Student: The target is a sugar phosphate isomerase/epimerase from Thermoprotei, with this sequence: MRYAFTTLAYPDLKLPEVIERVKRFGFDAVELRVADDGIHLKPSYPIEKSVKEIIGDIKVSDLAGYARFSSPDDLEREKNIKLAETLILMAHDLGTSGVRVYAGQFKDSPEDAIKRVRNSLNGLAEFAEKNNVVLMIETHDEMAKLDFLLKLIKGLDERIGLVYDPANMIFSGEKHEDVFPKIYTRVKHVHIKDFVVKDGKRLFVRPGRGVVPIKEIVKDLIKVGYQGYISVEWEKMWNRDIEDADVVLPLYLEYLKRCEE

The binder is a nanobody, numbered sequentially along its chain, starting from: EVQLVESGGGLVQPGGSLRLSCAASGFADISFLTSWVRQAPGKGLEWVATIIEVVGYTDYVDSVKGRFTISRDNAKKSLYLQMNSLRAEDTAVYYCAKLRFSPSDGFSRGQGTLVTVSS

Modelled complex:
Amino acid sequence: MRYAFTTLAYPDLKLPEVIERVKRFGFDAVELRVADDGIHLKPSYPIEKSVKEIIGDIKVSDLAGYARFSSPDDLEREKNIKLAETLILMAHDLGTSGVRVYAGQFKDSPEDAIKRVRNSLNGLAEFAEKNNVVLMIETHDEMAKLDFLLKLIKGLDERIGLVYDPANMIFSGEKHEDVFPKIYTRVKHVHIKDFVVKDGKRLFVRPGRGVVPIKEIVKDLIKVGYQGYISVEWEKMWNRDIEDADVVLPLYLEYLKRCEE
Amino acid sequence: EVQLVESGGGLVQPGGSLRLSCAASGFADISFLTSWVRQAPGKGLEWVATIIEVVGYTDYVDSVKGRFTISRDNAKKSLYLQMNSLRAEDTAVYYCAKLRFSPSDGFSRGQGTLVTVSS
């Protein structure tokens, strides 16, 4: 099993400091957040030499990009398709094979939103493959519901993968044991975080302290011969009141390795 | 566009009970209706209760624990808030809310239903 963490865990650190944590804690790779705010990389190609030097020989599991394809606004979708192309070129340049994208929140009928997402992803599939990249849509927002996800998958280019985020799917009312058997052949990346609900929000907690069945998820990934990364998604950037990542990330790594037994 | 419709509010004496209901109109999937929030006069939004149906998990703000019960009826595609032992400080407009995946997202909510607890 290969383990990464997302740079989302360190909103106040610069990239060299985050890369140092990969080595210090013994993770196999880093999942790079790529966003307009530059935390920790802007969606811009070509990638600056200094960024490549900072990353060095540390493996990049994927680029966590923010392209979204569900909008009924054609200009917004065209912008996001161009963003996805930039992310694909960046991933190729960094020697990583994965780019995470979203559907985004649905603004109209689920049927029409799903069609736009499918058409956008299918239109990008050949460009991604040419660059040795798998586009991976995350189970997030409405795509965290199994019914919508299965409707997307019907007619989706086989080269397009999923980022399985069970915390998002559980939060939307799905069960891992109902979801995973129906989608696992498309899963190319996995996000892991544990949570409880407090004050109407997810409160991310140490592994085993929340509602996410992490042990069962890891065992099921092993059972199906999963070859991708498990990336710890500690959302410190969005939730400044959760525990310090320097404490929690080593605990997640240890917990995940124990689940393999 | 999806709209959330809250109902069941009204005027009630302290110690009384009300049951609030929420449905989504249009294209909404009821499974995204997970929470109740409220806004007292002159105050900001306060989270009241959340249910994560799959694991039978519920959580409440401390001020309502033991008095309020959140529930869902998947067959009727409805979210409920049973409010017992009502107090003056429970006076507010109550809203059901869709699931938020990012804390920077605002609550997606309807017009609300007014609960007035008057001694």
């Amino acid at each position: 099993m290969r383990y990464a963490f997302t740079t989302l865990a360190y909103p106040d650190l610069k990239l060299p400091e985050v890369i140092e944590r990969v080595k210090r804690f013994g993770f196999d790779a880093v999942e790079l957040r790529v966003a307009d705010d530059g935390i920790h990389l802007k969606p811009s190609y070509p990638i600056e030499k200094s960024v490549k030097e900072i990353i060095g020989d540390i493996k990049v599991s994927d680029l966590a990009g923010y392209a979204r394809f569900s909008s009924p606004d054609d200009l917004e979708r065209e912008k996001n398709i161009k963003l996805a192309e930039t992310l694909i070129l960046m991933a190729h340049d960094l020697g990583t094979s994965g780019v995470r994208v979203y559907a985004g929140q649905f603004k109209d009928s689920p049927e029409d939103a799903i069609k736009r997402v499918r058409n956008s992803l299918n239109g990008l599939a050949e460009f991604a493959e040419k660059n040795n990249v798998v586009l991976m849509i995350e189970t997030h927002d409405e795509m965290a519901k199994l019914d919508f996800l299965l409707k997307l998958i019907k007619g989706l280019d086989e080269r397009i993968g999923l980022v399985y985020d069970p915390a998002n799917m559980i939060f939307s009312g799905e069960k891992h044991e109902d979801v995973f058997p129906k989608i696992y052949t498309r899963v190319k990346h996995v996000h892991i975080k544990d949570f409880v609900v407090k004050d109407g929000k997810r409160l991310f907690v140490r592994p085993g302290r929340g509602v996410v069945p992490i042990k069962e998820i890891v065992k099921d990934l092993i059972k199906v011969g999963y070859q991708g990364y498990i990336s710890v998604e500690w959302e410190k950037m969005w939730n400044r009141d959760i525990e310090d990542a320097d404490v929690v990330l080593p605990l997640y790594l240890e917990y995940l390795k124990r689940c393999e037994e | 566009e999806v709209q959330l419709v809250e109902s069941g509010g009204g005027l009630v004496q302290p110690g009384g009970s009300l049951r609030l209901s929420c449905a989504a109109s249009g294209f909404a999937d009821i499974s995204f209706l997970t929470s109740w929030v409220r806004q007292a006069p002159g105050k900001g939004l306060e989270w009241v209760a959340t249910i994560i149906e799959v694991v039978g998990y519920t959580d409440y703000v401390d001020s309502v624990k033991g008095r309020f019960t959140i529930s869902r009826d998947n067959a009727k595609k409805s979210l409920y808030l049973q409010m017992n032992s009502l107090r003056a400080e429970d006076t507010a407009v109550y809203y059901c809310a869709k699931l938020r995946f990012s804390p920077s997202d605002g609550f997606s909510r309807g017009q609300g239903t007014l609960v007035t607890v008057s001694s």

Where does it sit?

Tutor: Around the target's helical residues I170, F171 and S172, between strand residues F195 and V197 and loops bearing H140, D141 and K145. All structures and outcomes here are computed, not measured. Each candidate is made from and compared with the template, the best design so far.

Student: What does F32G do in CDR1?

Tutor: F32 rests against target D141, E142, K145 and S172. With glycine, predicted affinity increases greatly, and this becomes the template. The pose shifts: G32 grazes target I170 through G173, while binder L33 contacts target F171 and V197 and forms a backbone-to-backbone hydrogen bond with F171. Removing the ring probably lets the backbones meet.

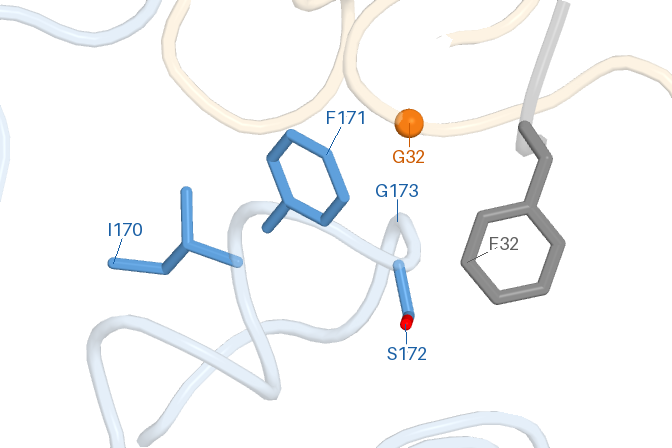
F32G near target I170, F171, S172 and G173, with the old binder overlaid on the new pose (old side chain gray, new orange, target blue). These views use one predicted model apiece and draw its polar contacts as dashes; the text goes by what most predictions agree on, which may be fewer bonds.

Student: And D59F in CDR2?

Tutor: D59 only brushes target V197. Predicted affinity is about unchanged, so the template stays. F59 reaches target V196, V197 and V211, but binder Y57 loses its packing and hydrogen bond with V197. Gains and losses may cancel.

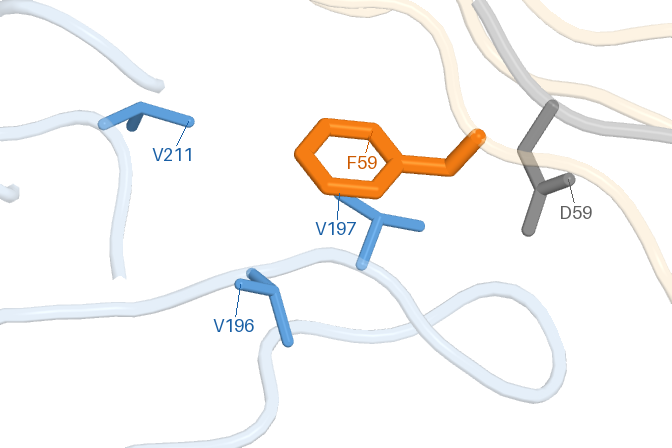
D59F with target V196, V197 and V211.

Student: What about T50V, V54L and D59L together?

Tutor: T50 contacts target V197, which D59 grazes, and V54 lies against target G173 and K175. The calculation strongly disfavors this candidate, and it is dropped. No reliable pose emerges, so contacts cannot show which change is responsible.

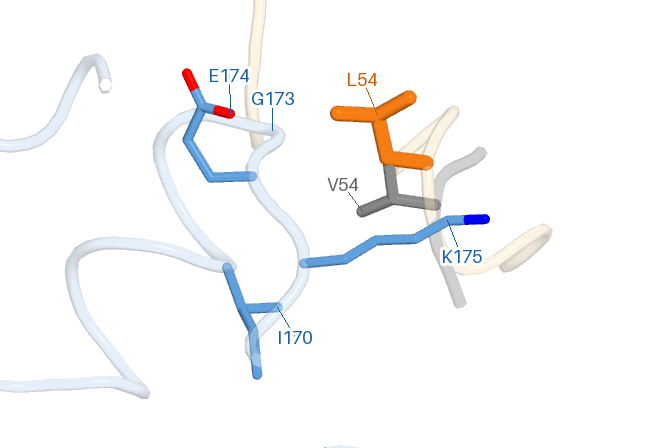
V54L with target I170, G173, E174 and K175.

Student: How does R100P in CDR3 fare?

Tutor: R100 lightly touches target Q105 and F171. The candidate is expected to be a weaker binder, so arginine stays. P100 still grazes F171, but binder L33 loses its hydrogen bond and packing there, and binder S31 loses its bond to target K145. Proline's constrained backbone may disturb how neighboring CDR1 sits.

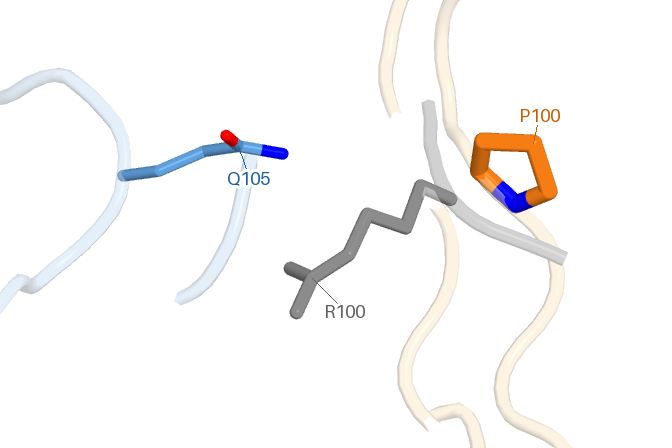
R100P with target Q105.

Student: And I52L with S102N?

Tutor: I52 sits against target F195 and V197, while S102 has no consistent partner. Predicted affinity increases, and both changes enter the template. L52 contacts target I170 and F195, N102 brushes target W238, and binder R100 and F101 gain packing against target Q105 and A144, respectively. Leucine's branching may suit this hydrophobic patch, though neither change is tested alone.

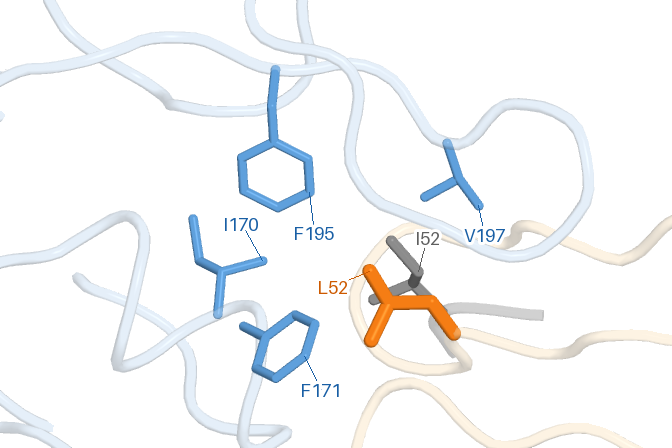
I52L with target I170, F171, F195 and V197.

Student: What happens with G32N?

Tutor: G32 skims target F171, S172 and G173. Predicted affinity decreases sharply, so glycine remains. N32 finds no stable partner, binder L33 loses its backbone bond to target F171, and binder L99 leaves target K201. There seems to be too little room for asparagine when the backbones pair.

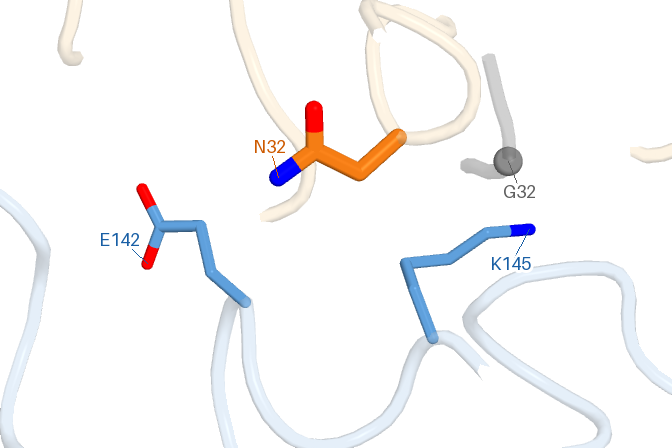
G32N with target E142 and K145, the old binder overlaid on the new pose.

Student: And T50I?

Tutor: T50 now lies against target G200. Isoleucine is disfavored by the calculation and is not kept. It touches target V197 as well as G200, so the contacts don't explain the result.

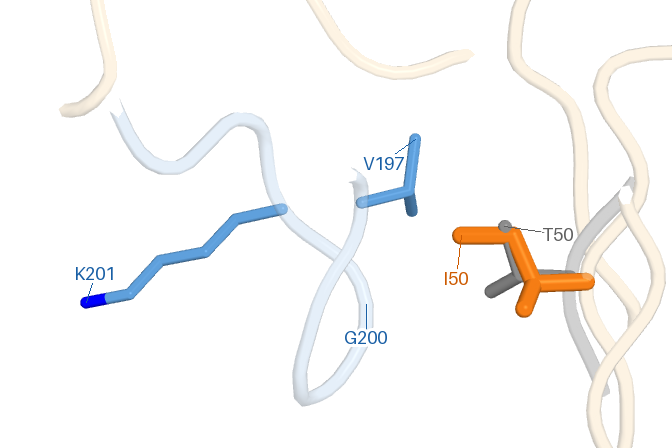
T50I with target V197, G200 and K201.

Student: What of G32A, R100E and F101Y?

Tutor: G32 grazes target F171 through G173, R100 hydrogen-bonds and packs with target Q105, and F101 nestles among target H140, D141, A144, N168 and F171. A much weaker binder is expected, and the template stands. There is no dependable pose to inspect. Added bulk at 32 or 101, or the reversed charge at 100, could each contribute.

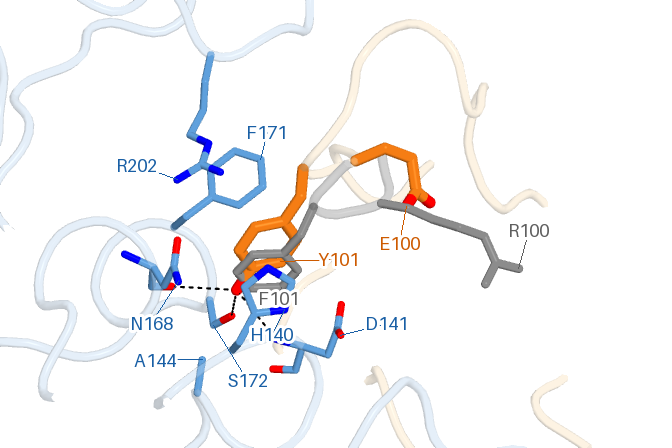
F101Y and R100E with target H140, D141, A144, N168, F171, S172 and R202.

Student: How about S35H, V55Y and Y57M?

Tutor: S35 brushes target G200, V55 contacts target V211, and Y57 leans on target V197. Predicted affinity decreases, so none is carried forward. On the target, H35 packs against G200, Y55 against I170, and M57 against V197 and V211. Binder D59 gains a hydrogen bond to target D199's backbone, while binder L99 loses target K201. These mixed shifts offer no clear cause.

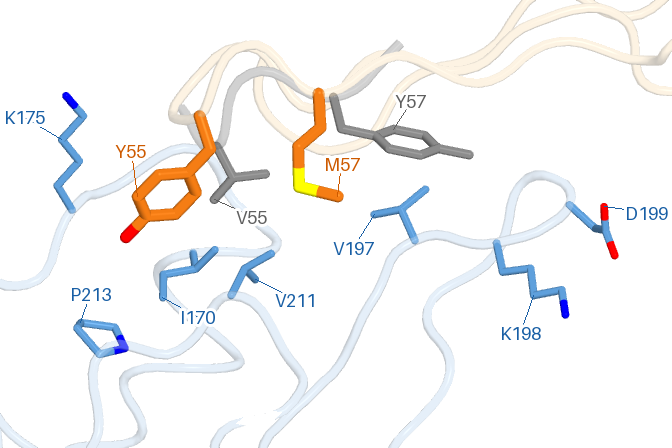
Y57M and V55Y with target I170, K175, V197, K198, D199, V211 and P213.

Student: And Y57V alone?

Tutor: Y57 rests on target V197. The calculation favors valine, which joins the template. V57 keeps that contact, and binder L52 now reaches V197 too. A compact hydrophobic side chain may let CDR2 settle against the strand.

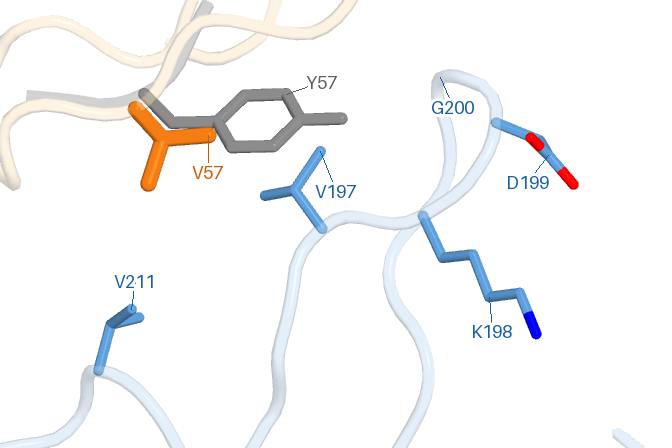
Y57V with target V197, K198, D199, G200 and V211.

Student: What do T58I, L99P and S104E do?

Tutor: L99 contacts target K201, whereas T58 and S104 have no lasting target contact. This candidate is expected to be a stronger binder and becomes the template. P99 meets target F171, E104 meets target W238, and I58 stays unengaged. Binder L52 loses target V197, but binder D59 no longer sits near target D199. New packing or reduced charge repulsion might help, though no single change can be credited.

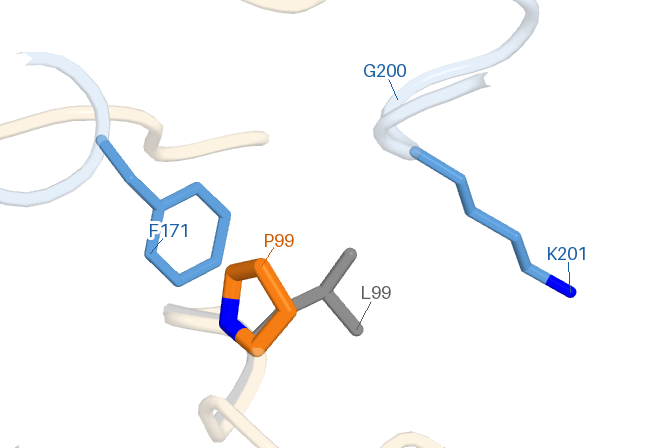
L99P with target F171, G200 and K201.

Student: And V55Q?

Tutor: V55 touches target I170 and V211. With glutamine, predicted affinity decreases, so valine stays. Q55 keeps both partners, and binder S31 gains a hydrogen bond to target S172's backbone. A polar amide probably suits those hydrophobic partners less well.

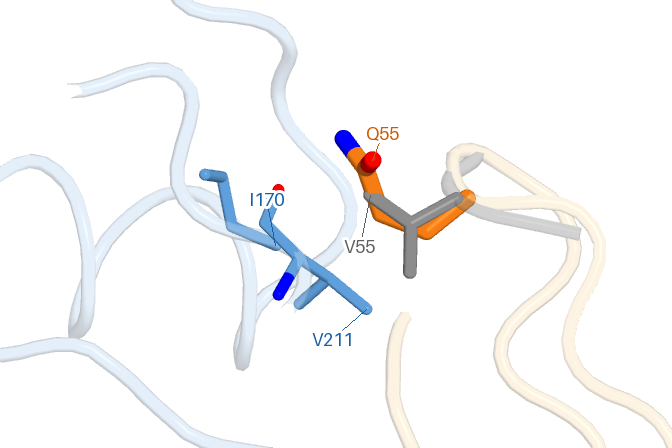
V55Q with target I170 and V211.

Student: What about D29E?

Tutor: D29 only just reaches target K145. The calculation has no real preference, leaving the template as it is. The longer E29 forms a salt bridge with K145, whose benefit may be offset by lost hydration and flexibility.

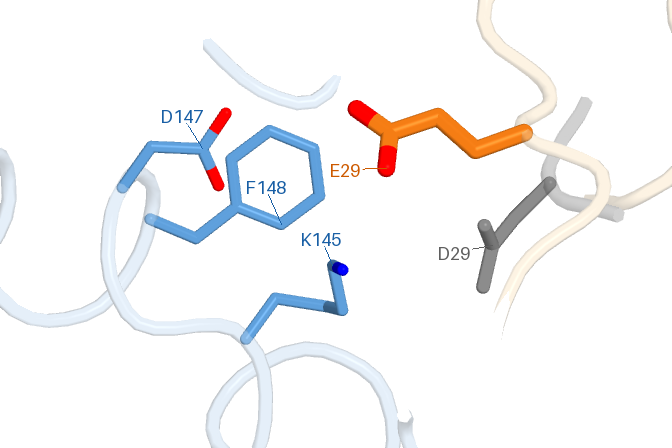
D29E with target K145, D147 and F148.

Student: And G32S, P99M and F101N?

Tutor: G32 skims target F171 through G173, P99 contacts F171, and F101 lies among target H140, D141, A144, N168 and F171. The candidate is expected to bind more weakly and is set aside. S32 touches target S172, and M99 retains F171. N101 keeps H140 and N168 and hydrogen-bonds to D141's backbone, but gives up A144 and F171. Binder F27 also loses target S109. Losing the aromatic ring is a plausible cause, though the changes cannot be separated.

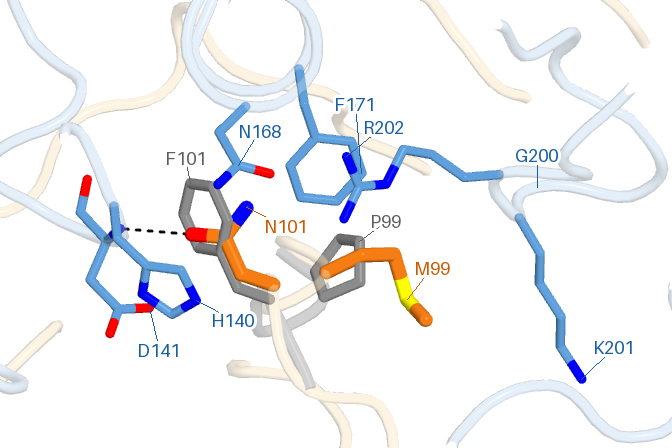
F101N and P99M with target H140, D141, N168, F171, G200, K201 and R202.

Student: Which design is best overall?

Tutor: The one carrying F32G, I52L, Y57V, T58I, L99P, S102N and S104E. Its interface is confidently modelled, and it is expected to be a much stronger binder than the start. Its sequence is: EVQLVESGGGLVQPGGSLRLSCAASGFADISGLTSWVRQAPGKGLEWVATILEVVGVIDYVDSVKGRFTISRDNAKKSLYLQMNSLRAEDTAVYYCAKPRFNPEDGFSRGQGTLVTVSS

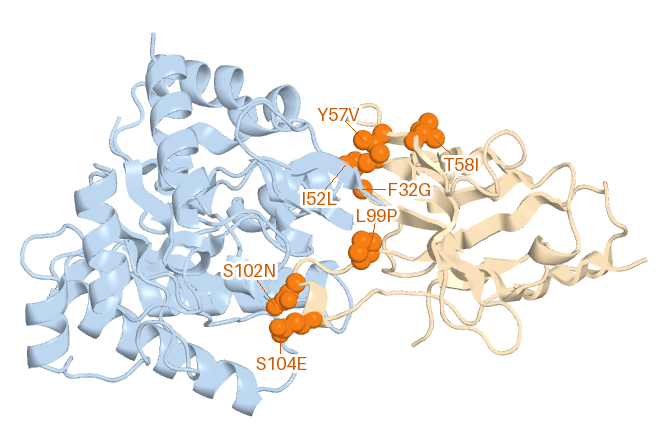
The final complex, target pale blue and binder pale orange, with side chains that differ from the start as orange spheres.

Student: So what does this target want from a binder?

Tutor: The predictions favor a close fit around target F171: glycine at binder position 32, a backbone hydrogen bond from binder L33, and packing from binder P99 and F101, although those last two are only varied alongside other changes. In CDR2, they favor modest hydrophobic side chains, L52, V55 and V57, against target I170, F195, V197 and V211, with threonine at 50 beside target G200. In CDR3, R100 hydrogen-bonds to target Q105, while N102 and E104 lie against target W238.

They disfavor phenylalanine or asparagine at binder position 32, isoleucine at 50, glutamine at 55 and proline at 100. An extra contact or salt bridge does not by itself raise predicted affinity, whereas the backbone bond to target F171 appears well worth protecting.